Editing a nanobody against a DUF4625 protein from Pontibacter

The target is a DUF4625 domain-containing protein from Pontibacter, or possibly one domain of it: MKIKAMLASMVAVCMLTACEDLFEDGSMQPDGSNPSLTVNNPSNNQAVTATSGLRVNVTAVDKDKFNEINFVLTSQNSDKAVVSFKKLSDKNVVVVDTTLNMTGVAPGAYTLKISATDKRTNLSEQNVLVNVK

The starting binder is a nanobody: EVQLQASGGGFVQPGGSLRLSCAASGSTLSVYAIGWFRQAPGKEREFVSAIRLSGDGDSYYADSVKGRFTISRDNSKNTVYLQMNSLRAEDTATYYCAPMYNSKSNDYYNYWGQGTQVTVSS

Computed backbone of the complex, before any changes:
Amino acid sequence: MKIKAMLASMVAVCMLTACEDLFEDGSMQPDGSNPSLTVNNPSNNQAVTATSGLRVNVTAVDKDKFNEINFVLTSQNSDKAVVSFKKLSDKNVVVVDTTLNMTGVAPGAYTLKISATDKRTNLSEQNVLVNVK
Amino acid sequence: EVQLQASGGGFVQPGGSLRLSCAASGSTLSVYAIGWFRQAPGKEREFVSAIRLSGDGDSYYADSVKGRFTISRDNSKNTVYLQMNSLRAEDTATYYCAPMYNSKSNDYYNYWGQGTQVTVSS
């Protein structure tokens, strides 16, 4: 397990769960059982073109039902998302296999953030580098 | 980093059984689950089954294999098994095992070991 990754993720989860934990609304709380995530595609540093799109193939499993799998593509020179895609689910196994529309995305270096969140607000995420030609 | 080696494939008749093995070496501390995936020629790789390596060892199955396949682990051998029963022609594929991560930040893992061929044919 990567300690650096765990620490950063725990900070993000704490910020999210702190807001939810402050409200008595019956929301589910994190139980330390984060989603398990495998990214089949893209490969790290994969080259794509805007016309080809960006295929994403991701599998997540969790003992708690999922809420969503979120995909956000951001240029390394900006904090604005240029592509966003969300798959909602209430299952224990989620597979996403689709091609994101890259129309208008300029050539350059990008980061694809893939986030899996379950209904107990546990989070796993991976960042994948993508090069748009 | 973890290394996964899938083995145990072969030829089997419809209705038969086969057990696949996924042996792990290297560091498994960052790997929270191991998943089995399969790819038939001309098709996309698809999820088959997964098992958590710690805790209660929760198991997950694709709908197409529920009731026929059983995933298990032997932590003393760092090995995950896929018992495949009641095999059908549509189970013919190359089977891969892959690590599944629950990390919460910037390090990317996209790892595929070598596959093992399963062929179900009369």

Residues are numbered sequentially along each chain, without an antibody numbering scheme. All structures and outcomes here are model predictions, and none has been tested by experiment.

The site is a set of target strands and their neighboring loops. In the binder's third complementarity-determining loop, CDR3, M100 lies against target S36, L37, T38, T59 and V61, while Y101 pairs its backbone with target L37 and Y108 reaches target V39, S43, N44 and V128. The binder's framework adds the aromatic residues F37, F47, Y60 and W112, and its E44 forms a salt bridge with target R55. Each trial edits the best binder so far, called the parent sequence, and is compared with it.

1. What happens with K104→Y in CDR3? Predicted binding stays about the same. The lysine only grazes target L123 and E125, whereas the tyrosine rests against L123. An aromatic ring is a reasonable partner for leucine, but this contact brings no clear benefit, and the edit is dropped.

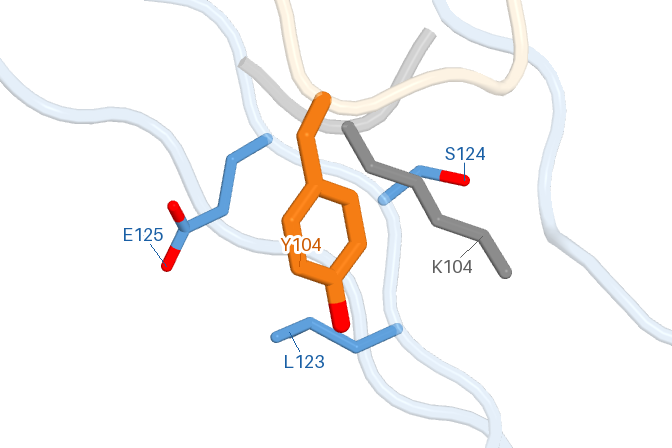
K104→Y is shown near target L123, S124 and E125, with the old side chain in gray, the new one in orange and target residues in blue. The close-ups each come from a single predicted structure, whose polar contacts are dashed; some don't hold up in repeat predictions, and the text doesn't count them.

2. How does the neighboring edit, S103→M, fare? It is level with the parent sequence by the score. Serine brushes target S124, E125 and Q126, and methionine makes a backbone-to-backbone hydrogen bond with E125. Such a bond does not use the longer side chain, which may be why methionine offers no advantage. Serine stays.

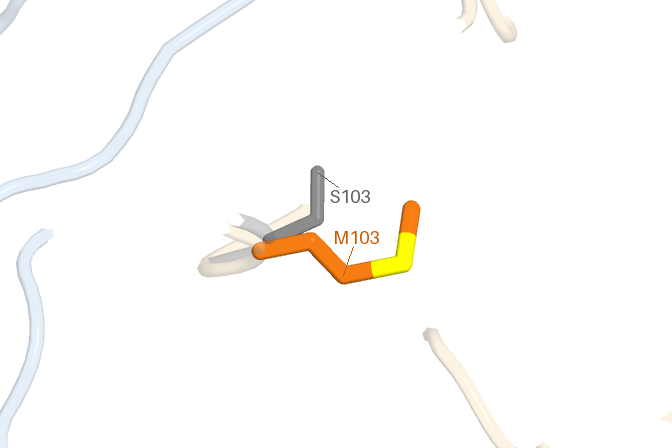
S103→M is shown with no target residue near enough to be drawn.

3. What if CDR3 takes K104→G and S105→N together? The result is neither a better nor a poorer predicted binder. Glycine trades the lysine's glancing contacts for a backbone hydrogen bond with target E125, while N105 skims only Q126 of the target stretch from E125 to N127 that serine brushed. The binder shifts, bringing its D58 against target K63, and its N106 replaces Y108 against target N44. These exchanges seem to balance, and neither edit is kept.

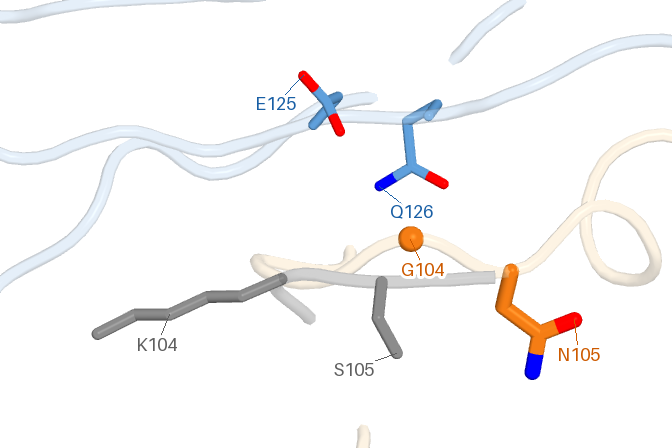
K104→G and S105→N are shown beside target E125 and Q126.

4. And if K104→G is paired with D107→R, also in CDR3? Predicted binding is again essentially unchanged. This time the glycine has no lasting contact, while the arginine lies against target Q126, where aspartate had no steady partner. The binder moves, and its D58 again meets target K63. Reaching the target with a longer side chain does not ensure a gain, and the parent sequence stands.

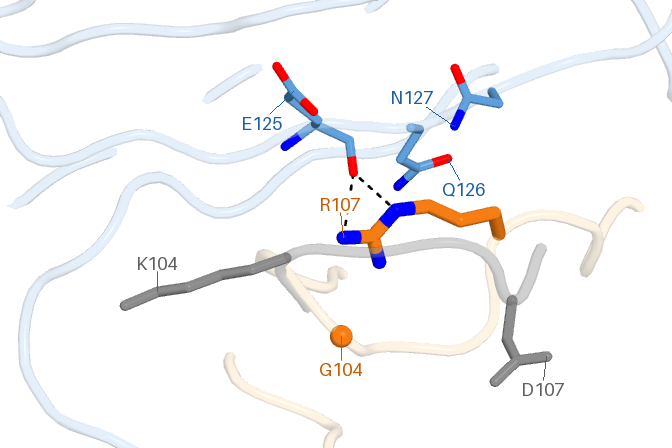
K104→G and D107→R are shown with target E125, Q126 and N127.

5. What does Y32→N do in CDR1? It is predicted to strengthen binding. The tyrosine hardly meets target S36, but the asparagine sits against it and hydrogen-bonds both to it and to the backbone of target N34. Binder R52 also gains a bond to that backbone, while binder N102 loses its contact with N34. A compact amide may fit this polar patch more easily than a large ring, through its size, its bonds or both. N32 enters the parent sequence.

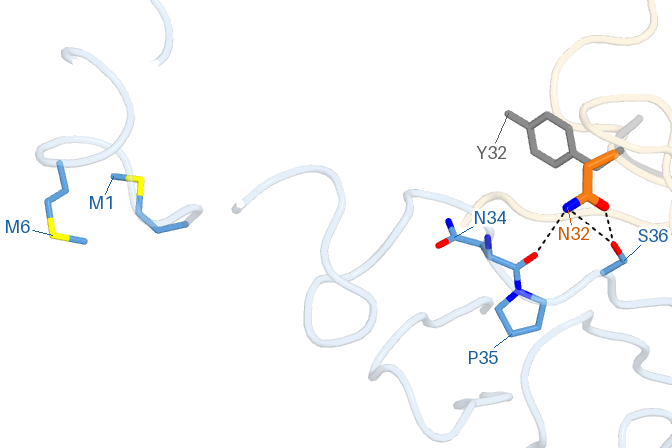
Y32→N is shown with target residues including N34, P35 and S36.

6. What comes of combining N32→Y with Y101→R in CDR3? The pair is inferior by the score and is discarded. Restoring tyrosine removes the asparagine's bonds to target N34 and S36, and as the binder shifts, its R52 lets go of N34. At binder position 101, arginine keeps the backbone pairing that tyrosine made with target L37. The contacts point toward position 32 as the cause, although this trial cannot separate the edits.

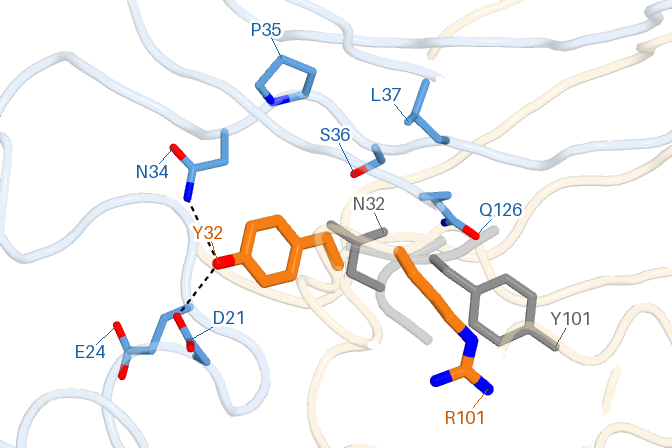
N32→Y and Y101→R are shown with target residues including N34, S36, L37 and Q126.

7. How does the binder respond to R52→Y in CDR2 with M100→T in CDR3? It becomes a far poorer predicted binder. In the parent sequence, R52 hydrogen-bonds to target N34 and S36, and M100 spans the target surface from S36 to T38 across to T59 and V61. The edited binder cannot be placed reliably, so its contacts are unknown. Both edits replace a long, flexible side chain with a less adaptable one, and either could be responsible. Neither is kept.

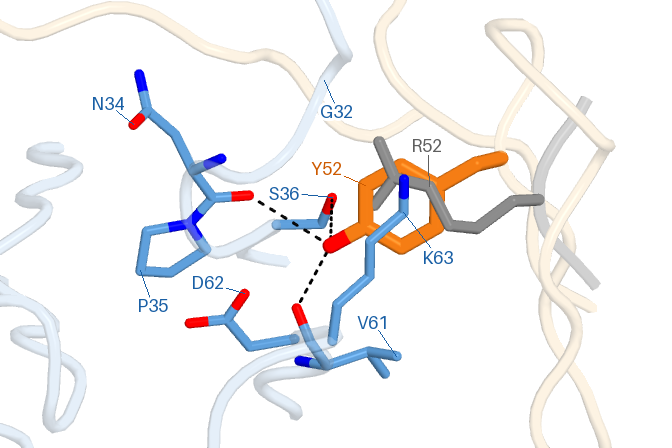
R52→Y is shown with target residues including N34, S36, V61 and K63.

8. What is the effect of Y108→N in CDR3? By the score, there is little to choose between the two. Asparagine retains the contacts with target V39 and N44 and the hydrogen bond to the backbone of target P42, exchanging target V128 for S43. The binder resettles, and its N102 and K104 form backbone bonds with target E125 and N127, respectively. These may offset the missing ring, but the parent sequence keeps Y108.

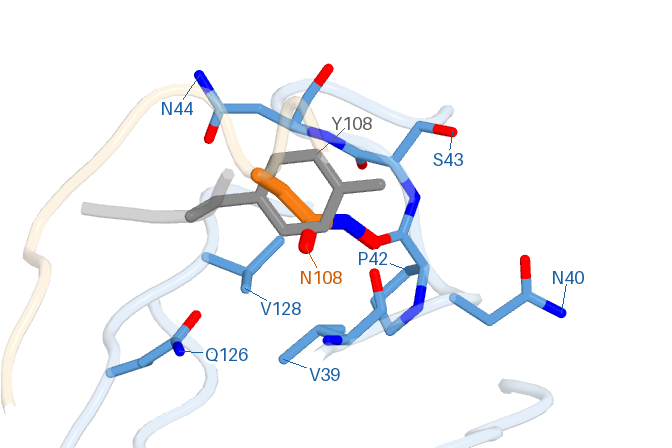
Y108→N is shown with target residues including V39, P42, S43, N44 and V128.

9. Does D58→E in CDR2 help or hurt? It is predicted to do neither. Both acidic side chains lie against target K63, although the binder's position changes. The negative charge suits a neighboring lysine, whose flexibility probably accommodates either length. D58 remains.

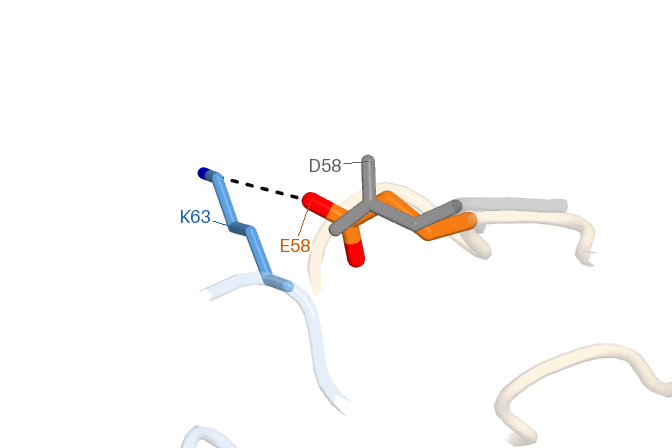
D58→E is shown beside target K63.

10. What about S103→H in CDR3? The variant is about as good a predicted binder as the parent sequence. Serine grazes target E125, and histidine only grazes target S124 and E125. The binder shifts, and its R52 loses the bond to target N34 at no evident cost. With both methionine and histidine making little difference, this position seems to offer a larger side chain little to hold. The edit is set aside.

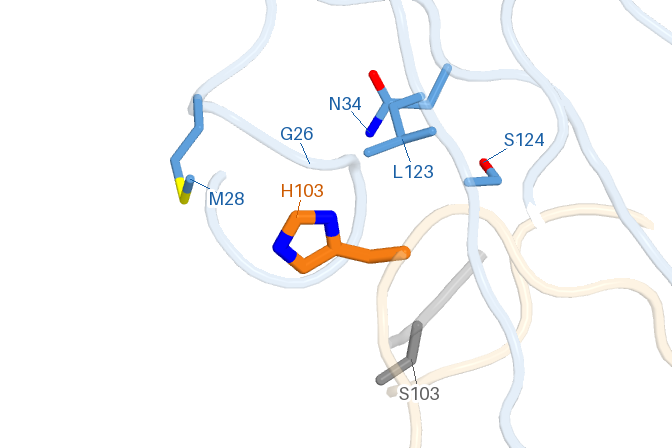
S103→H is shown with target residues including N34, L123 and S124.

11. Where do N32→H in CDR1 and M100→Q in CDR3 lead? Together they are predicted to weaken binding greatly. In a shifted complex, histidine keeps a hydrogen bond to target S36 but loses the one to target N34. Glutamine still lies along target S36 to T38 and even bonds to T38, yet it gives up methionine's contacts with target T59 and V61. A polar amide is plausibly a poor substitute beside their methyl groups, though histidine may share the blame. Both edits are dropped.

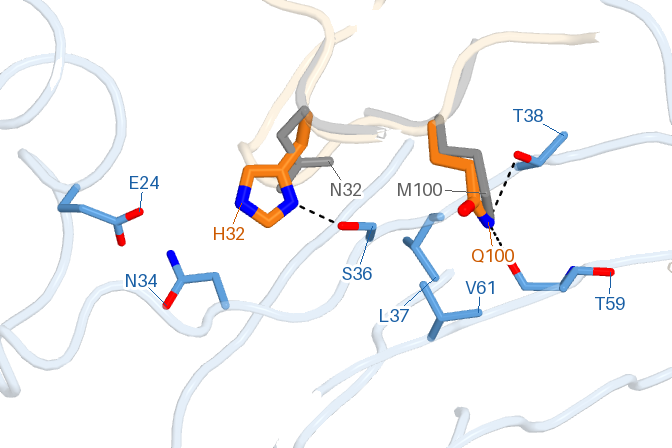
M100→Q and N32→H are shown with target residues including N34, S36, T38, T59 and V61.

12. What follows from S30→D in CDR1 with D107→Y in CDR3? This design is superior by the score. Binder position 30 has no steady target contact before or after, and Y107 only brushes target N44 and N127, where aspartate had no stable partner. As the binder shifts, its S103 and S105 gain backbone hydrogen bonds with target Q126 and N127. The benefit may therefore come from how CDR3 settles along that strand, but neither edit can be credited alone. Both join the parent sequence.

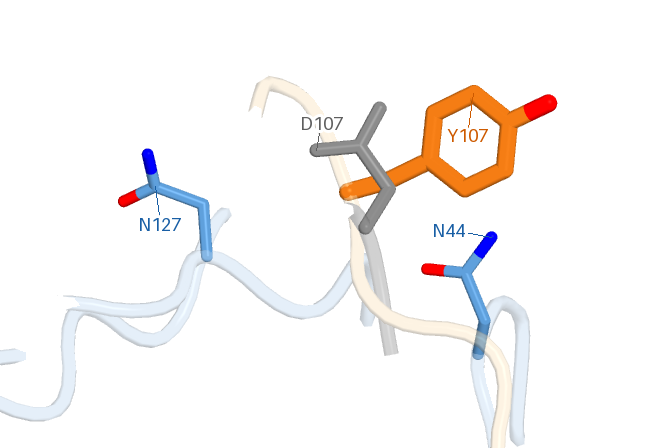
D107→Y is shown near target N44 and N127.

13. What does N32→Y do on its own? It gives a poorer predicted binder. The ring now lies against target S36, V61 and D62 and bonds to the backbone of target K63, but the asparagine's bonds to target N34 and S36 are gone. The binder moves, and although its R52 and N102 gain contacts, its R45, A50 and R52 lose their links to target N40, V61 and N34, respectively. Making room for the ring seems to cost more than its contacts return, so the edit is rejected.

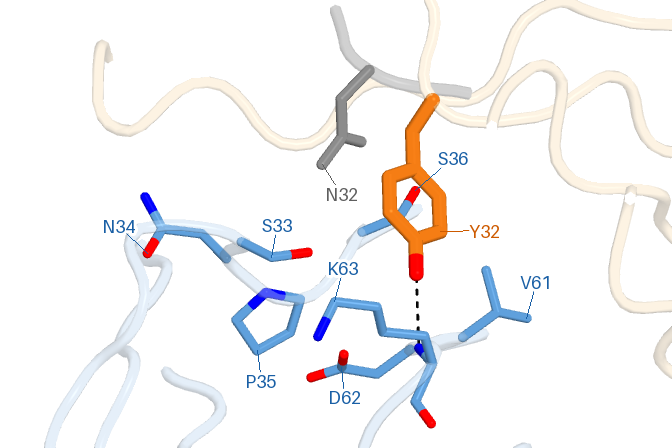
N32→Y is shown with target residues including N34, S36, V61, D62 and K63.

14. How does G26→Y in CDR1 compare? Predicted binding hardly moves. Glycine is in faint contact with target L22, and tyrosine finds no lasting partner. Elsewhere, binder K104 settles against target L123, while binder R45 loses a contact with target N40 and binder R52 a bond to target S36. The position appears too peripheral for a ring to help, and G26 stays.

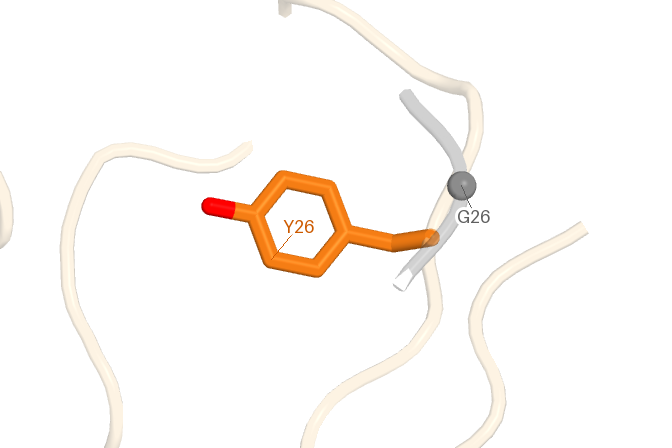
G26→Y is shown with no target residue close enough to appear.

15. What happens with N32→G in CDR1? The edit is predicted to strengthen binding and is carried forward. Glycine merely grazes target S36, and the hydrogen bonds from binder N32 and R52 to target N34 and S36 all disappear. In exchange, binder R52 lies against target K63, binder S105 pairs its backbone with target E125, and binder N106 bonds to target N127. The asparagine's bonds are evidently dispensable. With glycine ahead of asparagine and asparagine ahead of tyrosine, a likely reading is that less bulk here lets the other loops settle better.

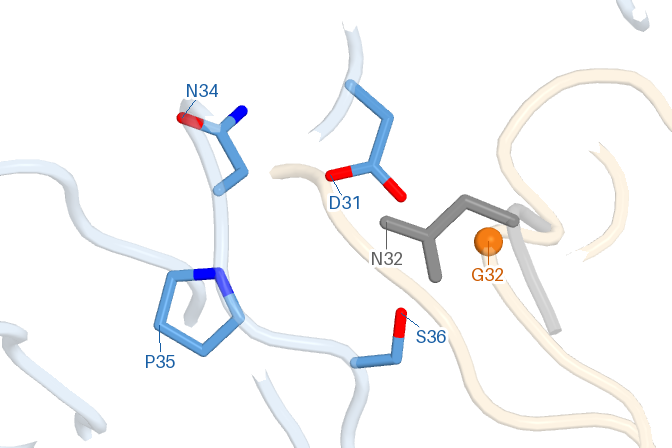
N32→G is shown with target D31, N34, P35 and S36.

16. What results from S54→L in CDR2 with M100→V in CDR3? The design is far inferior by the score. Serine brushes target Q29, whereas leucine has no steady contact. Valine keeps most of methionine's partners but loses target T38. The binder shifts, bringing its Y101 onto T38 and its A33 onto target V61, while its F37 leaves T38 and its E44 loses the salt bridge with target R55. A short, branched side chain may be unable to fill methionine's place even though it is hydrophobic, but a cost from the leucine cannot be excluded. Neither edit is kept.

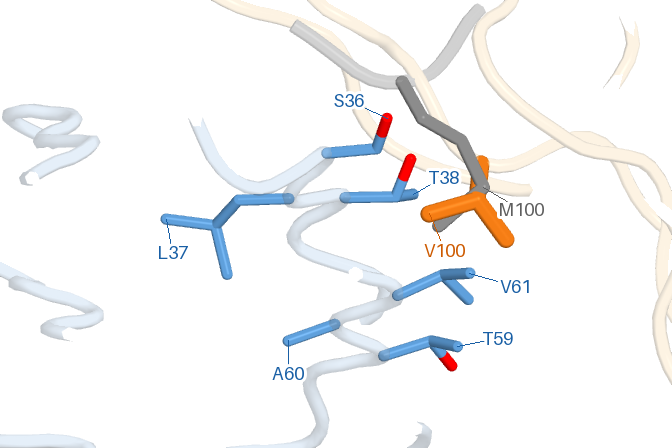
M100→V is shown with target S36, L37, T38, T59, A60 and V61.

The best design overall carries S30→D, Y32→G and D107→Y relative to the start. It is a far better predicted binder than the starting nanobody, and its interface is modelled with confidence.

Its sequence is: EVQLQASGGGFVQPGGSLRLSCAASGSTLDVGAIGWFRQAPGKEREFVSAIRLSGDGDSYYADSVKGRFTISRDNSKNTVYLQMNSLRAEDTATYYCAPMYNSKSNYYYNYWGQGTQVTVSS

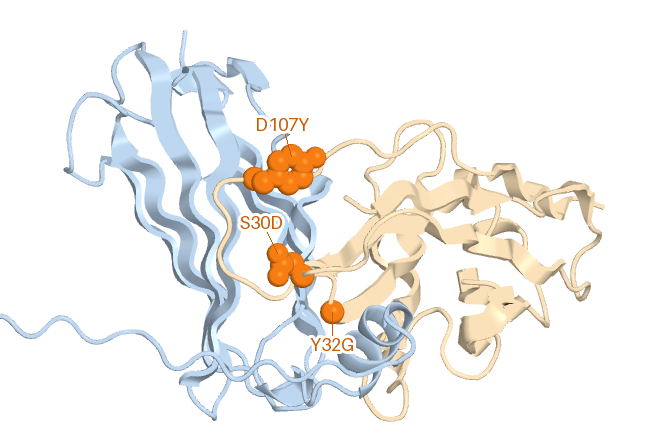
The whole final complex is shown with the target in pale blue, the binder in pale orange and the side chains that differ from the start as orange spheres.

What, then, does this target want from a binder? The predictions favor a hydrophobic and aromatic face over target T38, T59, V61 and V93, supplied by binder F37, F47, A50, Y60, M100 and W112, with the binder's acidic E44 beside target R55. Of these binder positions only M100 is edited, so the case for the others rests on their modelled contacts. Every design that replaces it, whether with threonine, glutamine or valine, is a far poorer predicted binder. Each also carries a second edit, but the pattern argues for keeping a long, flexible, nonpolar side chain there.

Around that core, the predictions favor a CDR3 that pairs its backbone with target L37 and E125 and bonds to target N127. Larger side chains at binder positions 103 and 104 add little, and position 108 accepts tyrosine or asparagine against target V39 and P42. Binder D30 and Y107 are favored as a pair. At binder position 32, facing target N34 and S36, the predictions favor a small residue, with glycine the best of those tried and the bulky tyrosine one to avoid.